Sequence edits at a mixed greasy and basic surface of a DinB-like domain-containing protein

The site examined here poses a problem of mixed chemistry. Exposed greasy side chains (leucine, phenylalanine, isoleucine) lie among many lysines and arginines, and a strand carrying asparagine and histidine borders them. A binder has to cover the greasy surface without stranding polar groups, and it has to answer the positive charge. The target is a DinB-like domain-containing protein from Paenibacillaceae, and the binder is a minibinder of 83 residues. Every structure below is a computed model and every outcome is inferred from such models; nothing has been measured at the bench.

Target sequence: MDDFNKYLSTTRENLLNEISFLNDDEFNRTFETSMWSIAQVCHHLLKTENLFRKAILFGIKQKILSKTERQPIEIVLDKSVKYQAPQISEPDSGPFQVSQIIQLLSESRIKLMDVLVKIEDKSIVEEIAVNHPRFGNLPLDQWIELLYLHEQRHTEQIKDLKALL
Starting design: QKLSEEEKEELKELAEKIFKAGGKDDELFEEFMKNFGDFAKEAAKKIDEADDDEEFDKLLDKADEALLIIFGVVLLMMLRNFQ

A model of the two together, with the target as the first chain:
């Protein structure tokens, strides 16, 4: 739990450092039809976090005991592999304000942290699994790890987009 | 609207196949939507509308076994293909 808090905070701080000083025009700039703007990447991160939180809540509530084999989630950091976002996690077209997205990300993180604090037995996160469409049965601790790894990947995407400004 | 006992058994069998495939078999999701699509759409709306964690917990508490299975499949569908 303390390690999760540290990594979640570090990846969030890195994300916010990349976007906080952008003006809204830069934030919403599109370069190619197939590319998300920086704002859209952030909105995707917001929608993903909310959905992961609900998947974790579902897993905790149902106590779906499963084989707790760890999955190779580190591959999400490989930028050479491109995946389609689920339709529900695709960002809205925008435009978005930088301050608006930062506030929504903060509100989402507060809700996520409330869920993680309510876990009474740390072994629950290692013994309960929820099916992930890419990784199969994924233990709850790896759902948390995947969340900050996914954010780290998209922070690198944002750095790449900033280079095009 | 309620599922018959036969429909509940069909749902359980289909969901088991979907989860064994790890959510990777598109034909199983197509079969799910053909047979349970109206229930799935209502479930997705309820999941989206329960923004508060307390509301979401209450939604799960009130659900019977069949609806919980539908929630599980719908959550899996919502999570397909992350970038």
């Amino acid at each position: 739990m303390d390690d999760f808090n540290k990594y979640l905070s570090t990846t969030r701080e890195n994300l916010l450092n990349e976007i906080s000083f952008l003006n809204d025009d830069e934030f919403n700039r599109t370069f190619e039809t197939s590319m998300w703007s920086i704002a859209q990447v952030c909105h995707h991160l917001l929608k993903t976090e909310n959905l992961f939180r609900k998947a974790i809540l579902f897993g905790i509530k149902q106590k779906i005991l499963s084989k707790t084999e760890r999955q190779p989630i580190e591959i999400v950091l490989d930028k050479s592999v491109k995946y389609q976002a689920p339709q529900i996690s695709e960002p809205d077209s925008g435009p978005f304000q930088v301050s608006q997205i930062i506030q929504l990300l903060s509100e989402s993180r507060i809700k996520l942290m409330d869920v993680l604090v309510k876990i009474e037995d740390k072994s629950i996160v290692e013994e309960i699994a929820v099916n992930h469409p890419r990784f199969g049965n994924l233990p709850l601790d790896q759902w948390i790890e995947l969340l900050y790894l996914h954010e780290q990947r998209h922070t690198e995407q944002i750095k790449d987009l900033k280079a095009l400004l | 609207q309620k599922l018959s006992e036969e429909e509940k058994e069909e749902l359980k069998e289909l969901a088991e196949k979907i989860f064994k495939a790890g959510g990777k078999d598109d034909e199983l999701f197509e079969e799910f939507m053909k047979n349970f699509g109206d229930f799935a759409k209502e479930a997705a709306k309820k999941i989206d509308e329960a923004d508060d964690d307390e509301e979401f917990d209450k939604l799960l508490d009130k659900a019977d076994e069949a609806l919980l299975i539908i929630f599980g499949v719908v959550l899996l569908m919502m999570l397909r293909n992350f970038q």

In the starting model, the binder's helix 4 lies along the target's greasy patch, with L79 against the target's L51, F52, P133 and W143. Binder acids D51, D53 and D61 form salt bridges with the target's K111, R53 and K61. The backbones of binder I47 and A50 hydrogen-bond to the target's K54. Each variant is compared with the working design, meaning the best one so far.

1. The first variant carries two edits, F19N in helix 1 and L76Y in helix 4. In the starting design, F19 packs against the target's N131, and L76 covers the target's N131, H132 and P133. With both edits in place, the modelled interaction gets much weaker, and the starting design remains the working design. N19 now hydrogen-bonds to N131, while Y76 still reaches the same three residues as the leucine did. A plausible cost is the greasy surface lost at position 19, but the pair can't be separated.

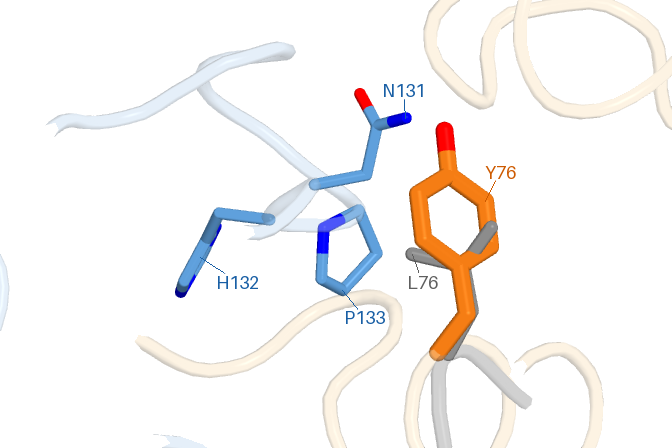
Close-up of L76Y, with the old side chain in gray, the new one in orange and the target's N131, H132 and P133 in blue. Dashes in these pictures mark polar contacts in a single prediction; the discussion ignores those that don't recur across predictions.

2. L76F edits the same helix 4 position alone, again replacing a leucine that rests on the target's N131, H132 and P133. The modelled interaction gets stronger, and F76 enters the working design. The phenylalanine touches the same three residues, and elsewhere binder F71 now packs against the target's F58. The likely reason is that a flat aromatic ring offers more greasy surface than leucine while adding no polar group.

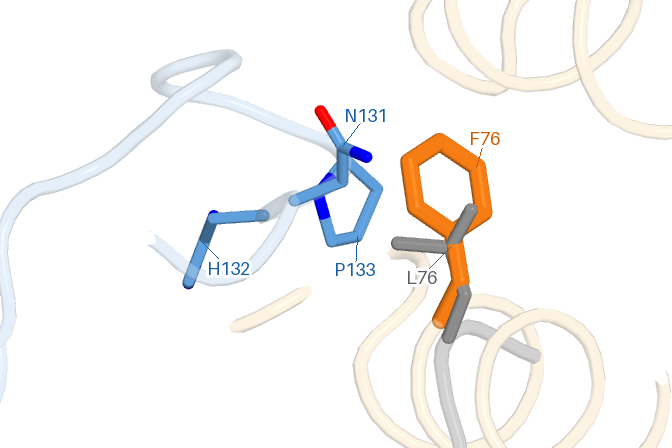
Close-up of L76F beside the target's N131, H132 and P133.

3. G72S places a small polar side chain in the middle of helix 4, where the glycine makes only marginal contact with the target's F58. The edit leaves the modelled interaction weaker, so G72 stays. S72 does pack against F58, but binder F71 loses its own contact with that residue, and binder N81 loses a backbone hydrogen bond to the target's A85. Perhaps the added bulk shifts the helix slightly; the contacts alone don't settle it.

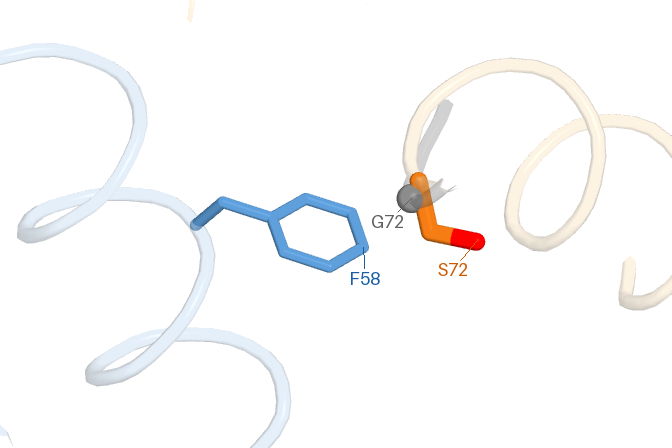
Close-up of G72S beside the target's F58.

4. Two edits come together here: F56M in helix 3 and L68F in helix 4. F56 packs on the target's K54 and L57, and L68 reaches only the target's Q62. The modelled interaction gets stronger, and both edits are carried forward. M56 keeps the contacts of the phenylalanine, whereas F68 extends over the target's F58 and K61 as well as Q62. The wider aromatic surface at 68 may explain the gain, though this variant can't divide the credit.

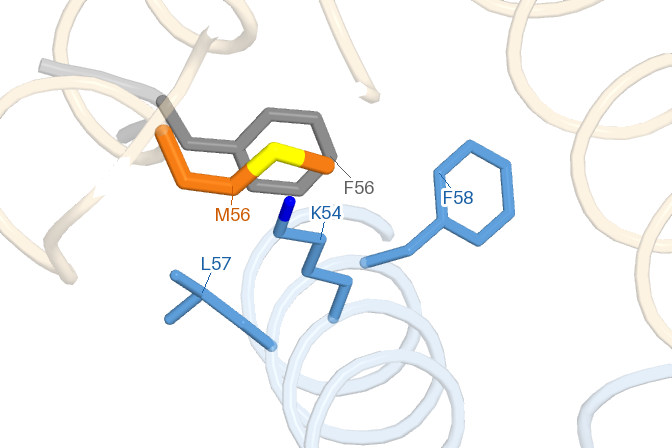
Close-up of F56M beside the target's K54, L57 and F58.

5. F68Y adds a hydroxyl to the helix 4 ring that covers the target's F58, K61 and Q62, and F82V trims a residue near the end of that helix that has no steady target contact in the working design. Together they make the modelled interaction weaker, and neither is kept. Y68 hydrogen-bonds to the target's backbone at F58 and Q62 but no longer packs on K61, while V82 touches the target's T48 and P86. Binder D57 also loses its salt bridge with K61. One possibility is that the new hydrogen bonds don't repay the lost contacts, but the two edits remain entangled.

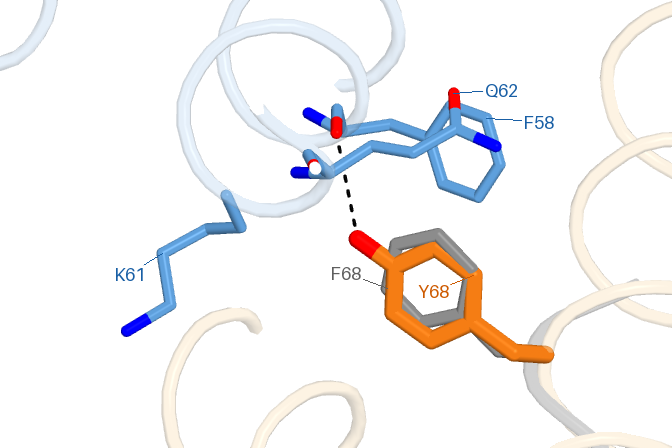
Close-up of F68Y beside the target's F58, K61 and Q62.

6. F76A cuts back the helix 4 phenylalanine that packs on the target's N131, H132 and P133. A much weaker modelled interaction follows, and F76 is retained. A76 only grazes P133. As the sole edit, it suggests that the bulk of the side chain at 76 matters a great deal, since alanine is too small to cover this surface.

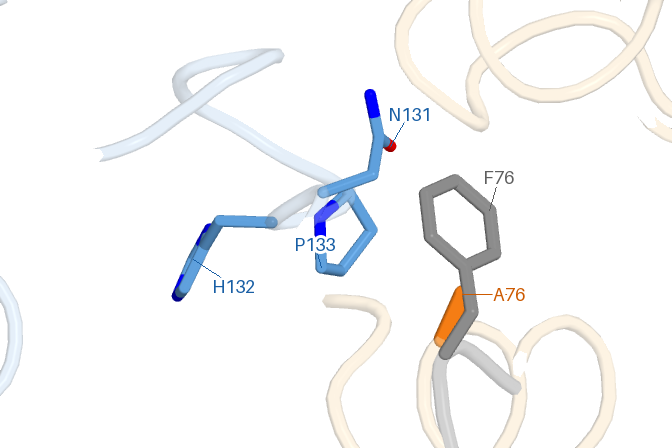
Close-up of F76A beside the target's N131, H132 and P133.

7. D48Q swaps an acid at the end of helix 2 for a neutral, longer side chain. D48 sits at the margin of the interface, with only a slight contact to the target's K54. The modelled interaction stays about as strong as before, and the working design is left as it was. Q48 packs on the target's I88, a contact that may be offset by the loss of a negative charge near a lysine.

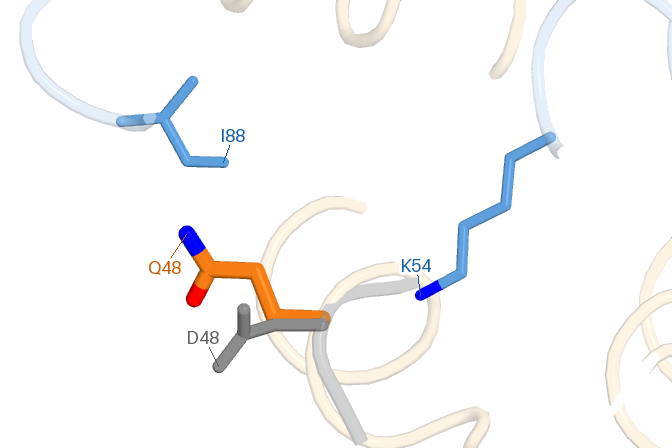
Close-up of D48Q beside the target's K54 and I88.

8. F19N returns, this time paired with F68L. F19 packs on the target's N131, and F68 covers the target's F58, K61 and Q62. The predicted outcome is a much weaker interaction, and both phenylalanines stay. N19 hydrogen-bonds to N131, L68 keeps only Q62, and binder F82 picks up contacts with the target's H132, L146 and H150. Losing two aromatic rings at once probably uncovers greasy surface, although the share of each edit is unknown.

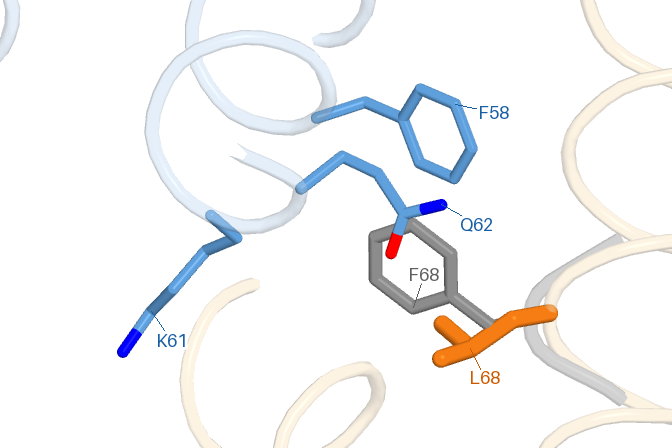
Close-up of F68L beside the target's F58, K61 and Q62.

9. F76Q and N81S both fall in helix 4. F76 packs on the target's N131, H132 and P133; N81 packs on the target's P86, and its side chain hydrogen-bonds to the target's backbone at Q87 and I88. With the two edits combined, the modelled interaction weakens, and neither goes forward. Q76 touches only N131, and S81 packs on I88 without the hydrogen bonds. Glutamine is a polar stand-in for a greasy ring and serine is shorter than asparagine, so either edit could contribute.

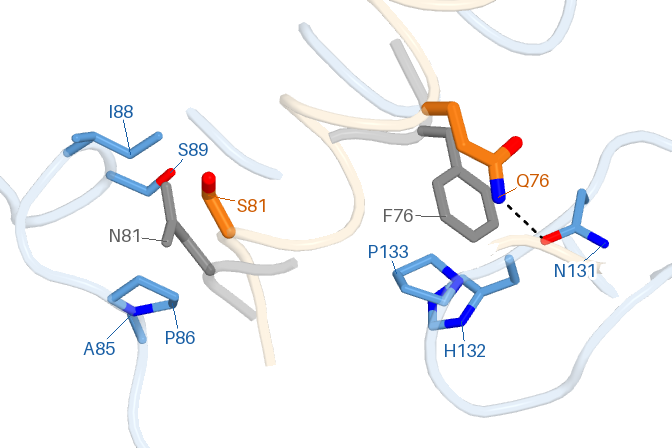
Close-up of N81S and F76Q beside the target's A85, P86, I88, S89, N131, H132 and P133.

10. A50K changes the loop after helix 2, where the backbone of A50 hydrogen-bonds to the target's K54, and G72Y puts a large ring where glycine just brushes the target's F58. The pair makes the modelled interaction much weaker, and the working design doesn't change. Y72 packs on the target's F58 and N131, but binder F19 loses N131, and K50 hardly meets the target's R53 and K54. A lysine facing two positive residues is an expected source of repulsion, though Y72 may share the blame.

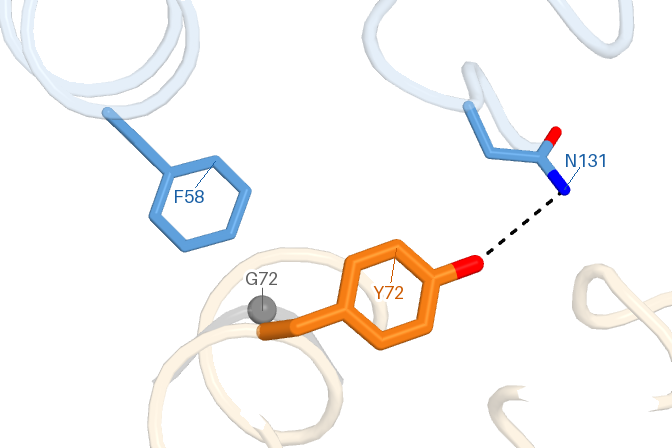
Close-up of G72Y beside the target's F58 and N131.

11. F19H tests a smaller, more polar ring in helix 1, in place of the phenylalanine that packs on the target's N131. The modelled interaction becomes weaker, and F19 is kept. H19 still packs on N131 and also hydrogen-bonds to it, through both side chain and backbone. Since contacts are gained rather than lost, they don't explain the result; the reduced greasy character of histidine is one possible cause.

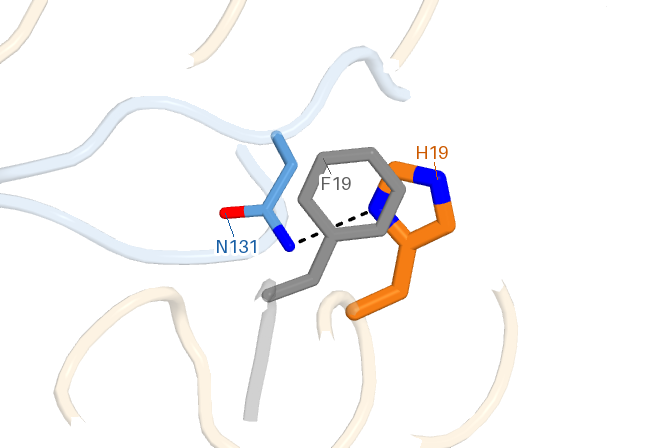
Close-up of F19H beside the target's N131.

12. F68D replaces the ring over the target's F58, K61 and Q62 with a short acid. On its own, this edit weakens the modelled interaction, and F68 stays. D68 touches only Q62 and forms no salt bridge with K61, while binder D57 loses the one it had. A small charged group probably can't replace the greasy cover that phenylalanine gives F58.

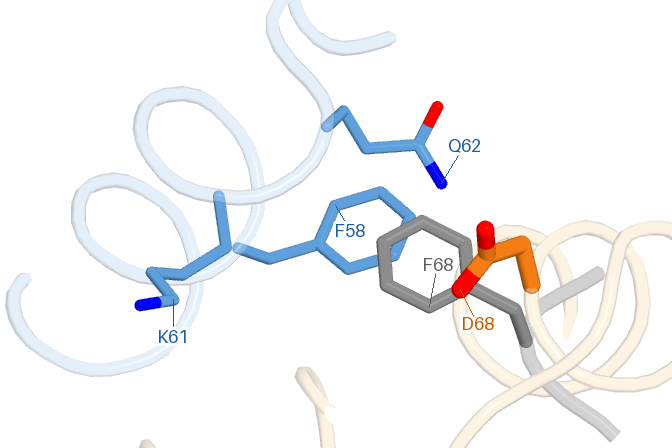
Close-up of F68D beside the target's F58, K61 and Q62.

13. I47Q alters helix 2 at a residue whose backbone, not its side chain, hydrogen-bonds to the target's K54. The modelled interaction gets much weaker, so the isoleucine remains. The bond from position 47 survives, but the one from the backbone of A50 disappears, as does the packing of binder F71 on the target's F58. A polar side chain may disturb the binder's own packing here, which the interface contacts can't confirm.

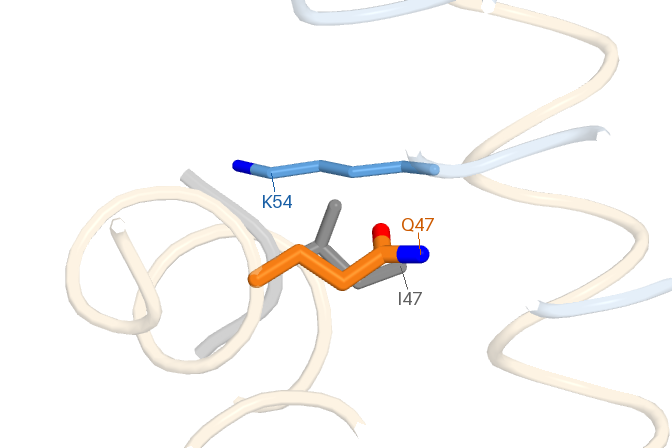
Close-up of I47Q beside the target's K54.

14. I47E and L79N are made together. The backbone of I47 hydrogen-bonds to the target's K54, and L79 in helix 4 packs on the target's L51, F52, P133 and W143. Again the modelled interaction is much weaker, and both edits are dropped. E47 keeps the backbone bond, while N79 loses F52. Placing a polar amide among greasy residues is a likely cost, but the change at 47 may matter as much.

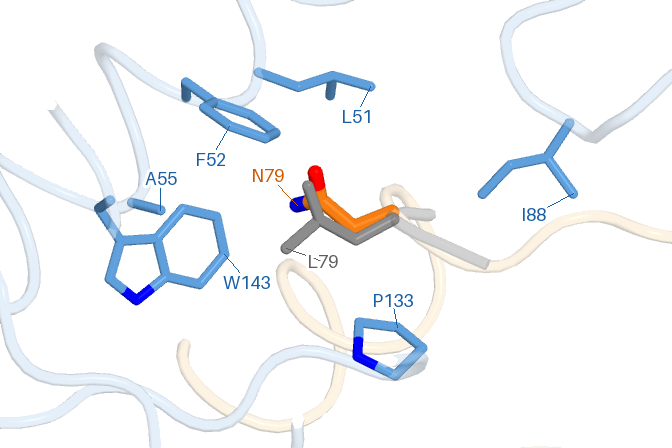
Close-up of L79N beside the target's L51, F52, A55, I88, P133 and W143.

15. F82L exchanges the phenylalanine near the end of helix 4, which has no steady contact with the target in the working design, for a leucine. The modelled interaction gets stronger, and L82 joins the working design. The new side chain packs on the target's H44, K47, T48, L51 and I88. Leucine's smaller, flexible greasy side chain probably settles more easily among these residues than a rigid ring.

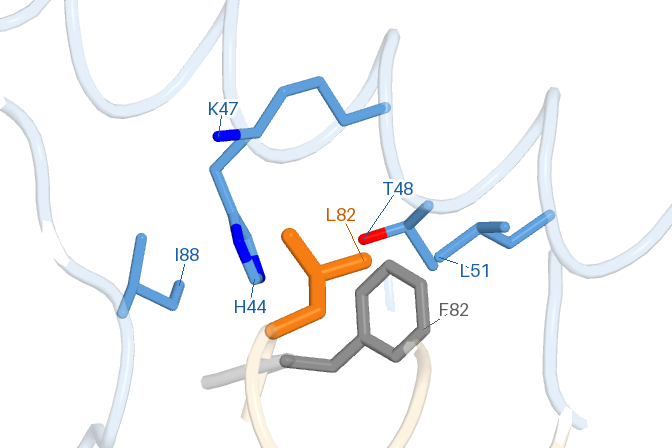
Close-up of F82L, with the old binder laid onto the new pose, beside the target's H44, K47, T48, L51 and I88.

The F82L variant is the best design overall. It carries L76F, F56M, L68F and F82L, and its modelled interaction is much stronger than that of the starting design.

Final design: QKLSEEEKEELKELAEKIFKAGGKDDELFEEFMKNFGDFAKEAAKKIDEADDDEEMDKLLDKADEALFIIFGVVLFMMLRNLQ

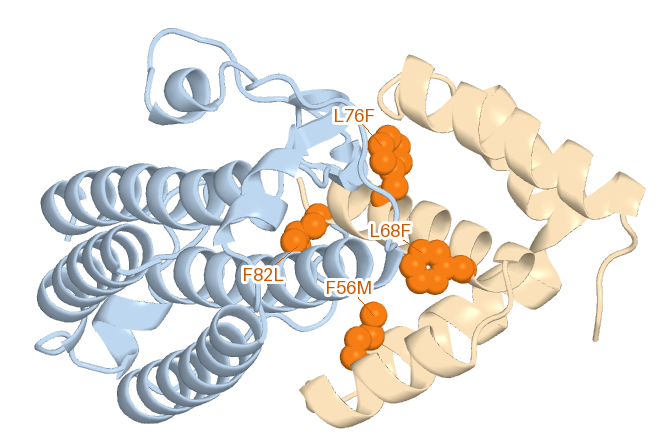
The whole final complex, with the target in pale blue, the binder in pale orange and the side chains that differ from the start as orange spheres.

What this target wants, as far as the predictions go, is a greasy helix 4 framed by acids. Position 76 favors phenylalanine over leucine against the target's N131, H132 and P133, and alanine there is costly; tyrosine and glutamine were tried only alongside other edits. Position 68 favors a phenylalanine over the target's F58, K61 and Q62. Aspartate is worse, and tyrosine and a return to leucine appear only in weaker pairs. At 82, leucine is favored over phenylalanine, while valine was seen only in a pair. L79 is best left greasy, though its one edit came with another.

Beyond helix 4, the predictions favor phenylalanine at 19, where even a histidine that hydrogen-bonds to the target's N131 does worse, and isoleucine at 47, where glutamine is costly. Methionine at 56 is accepted, but its own effect is unproven. G72 is best left alone, since serine weakens the model. Binder acids D51, D53, D57 and D61 pair with the target's K111, R53, K118 and K61; none was edited, so their value rests on charge and contacts alone. The things to avoid are polar replacements on the greasy face, small side chains where a ring gives cover, and, more tentatively, added positive charge near the target's R53 and K54. A new hydrogen bond doesn't reliably make up for lost greasy contact.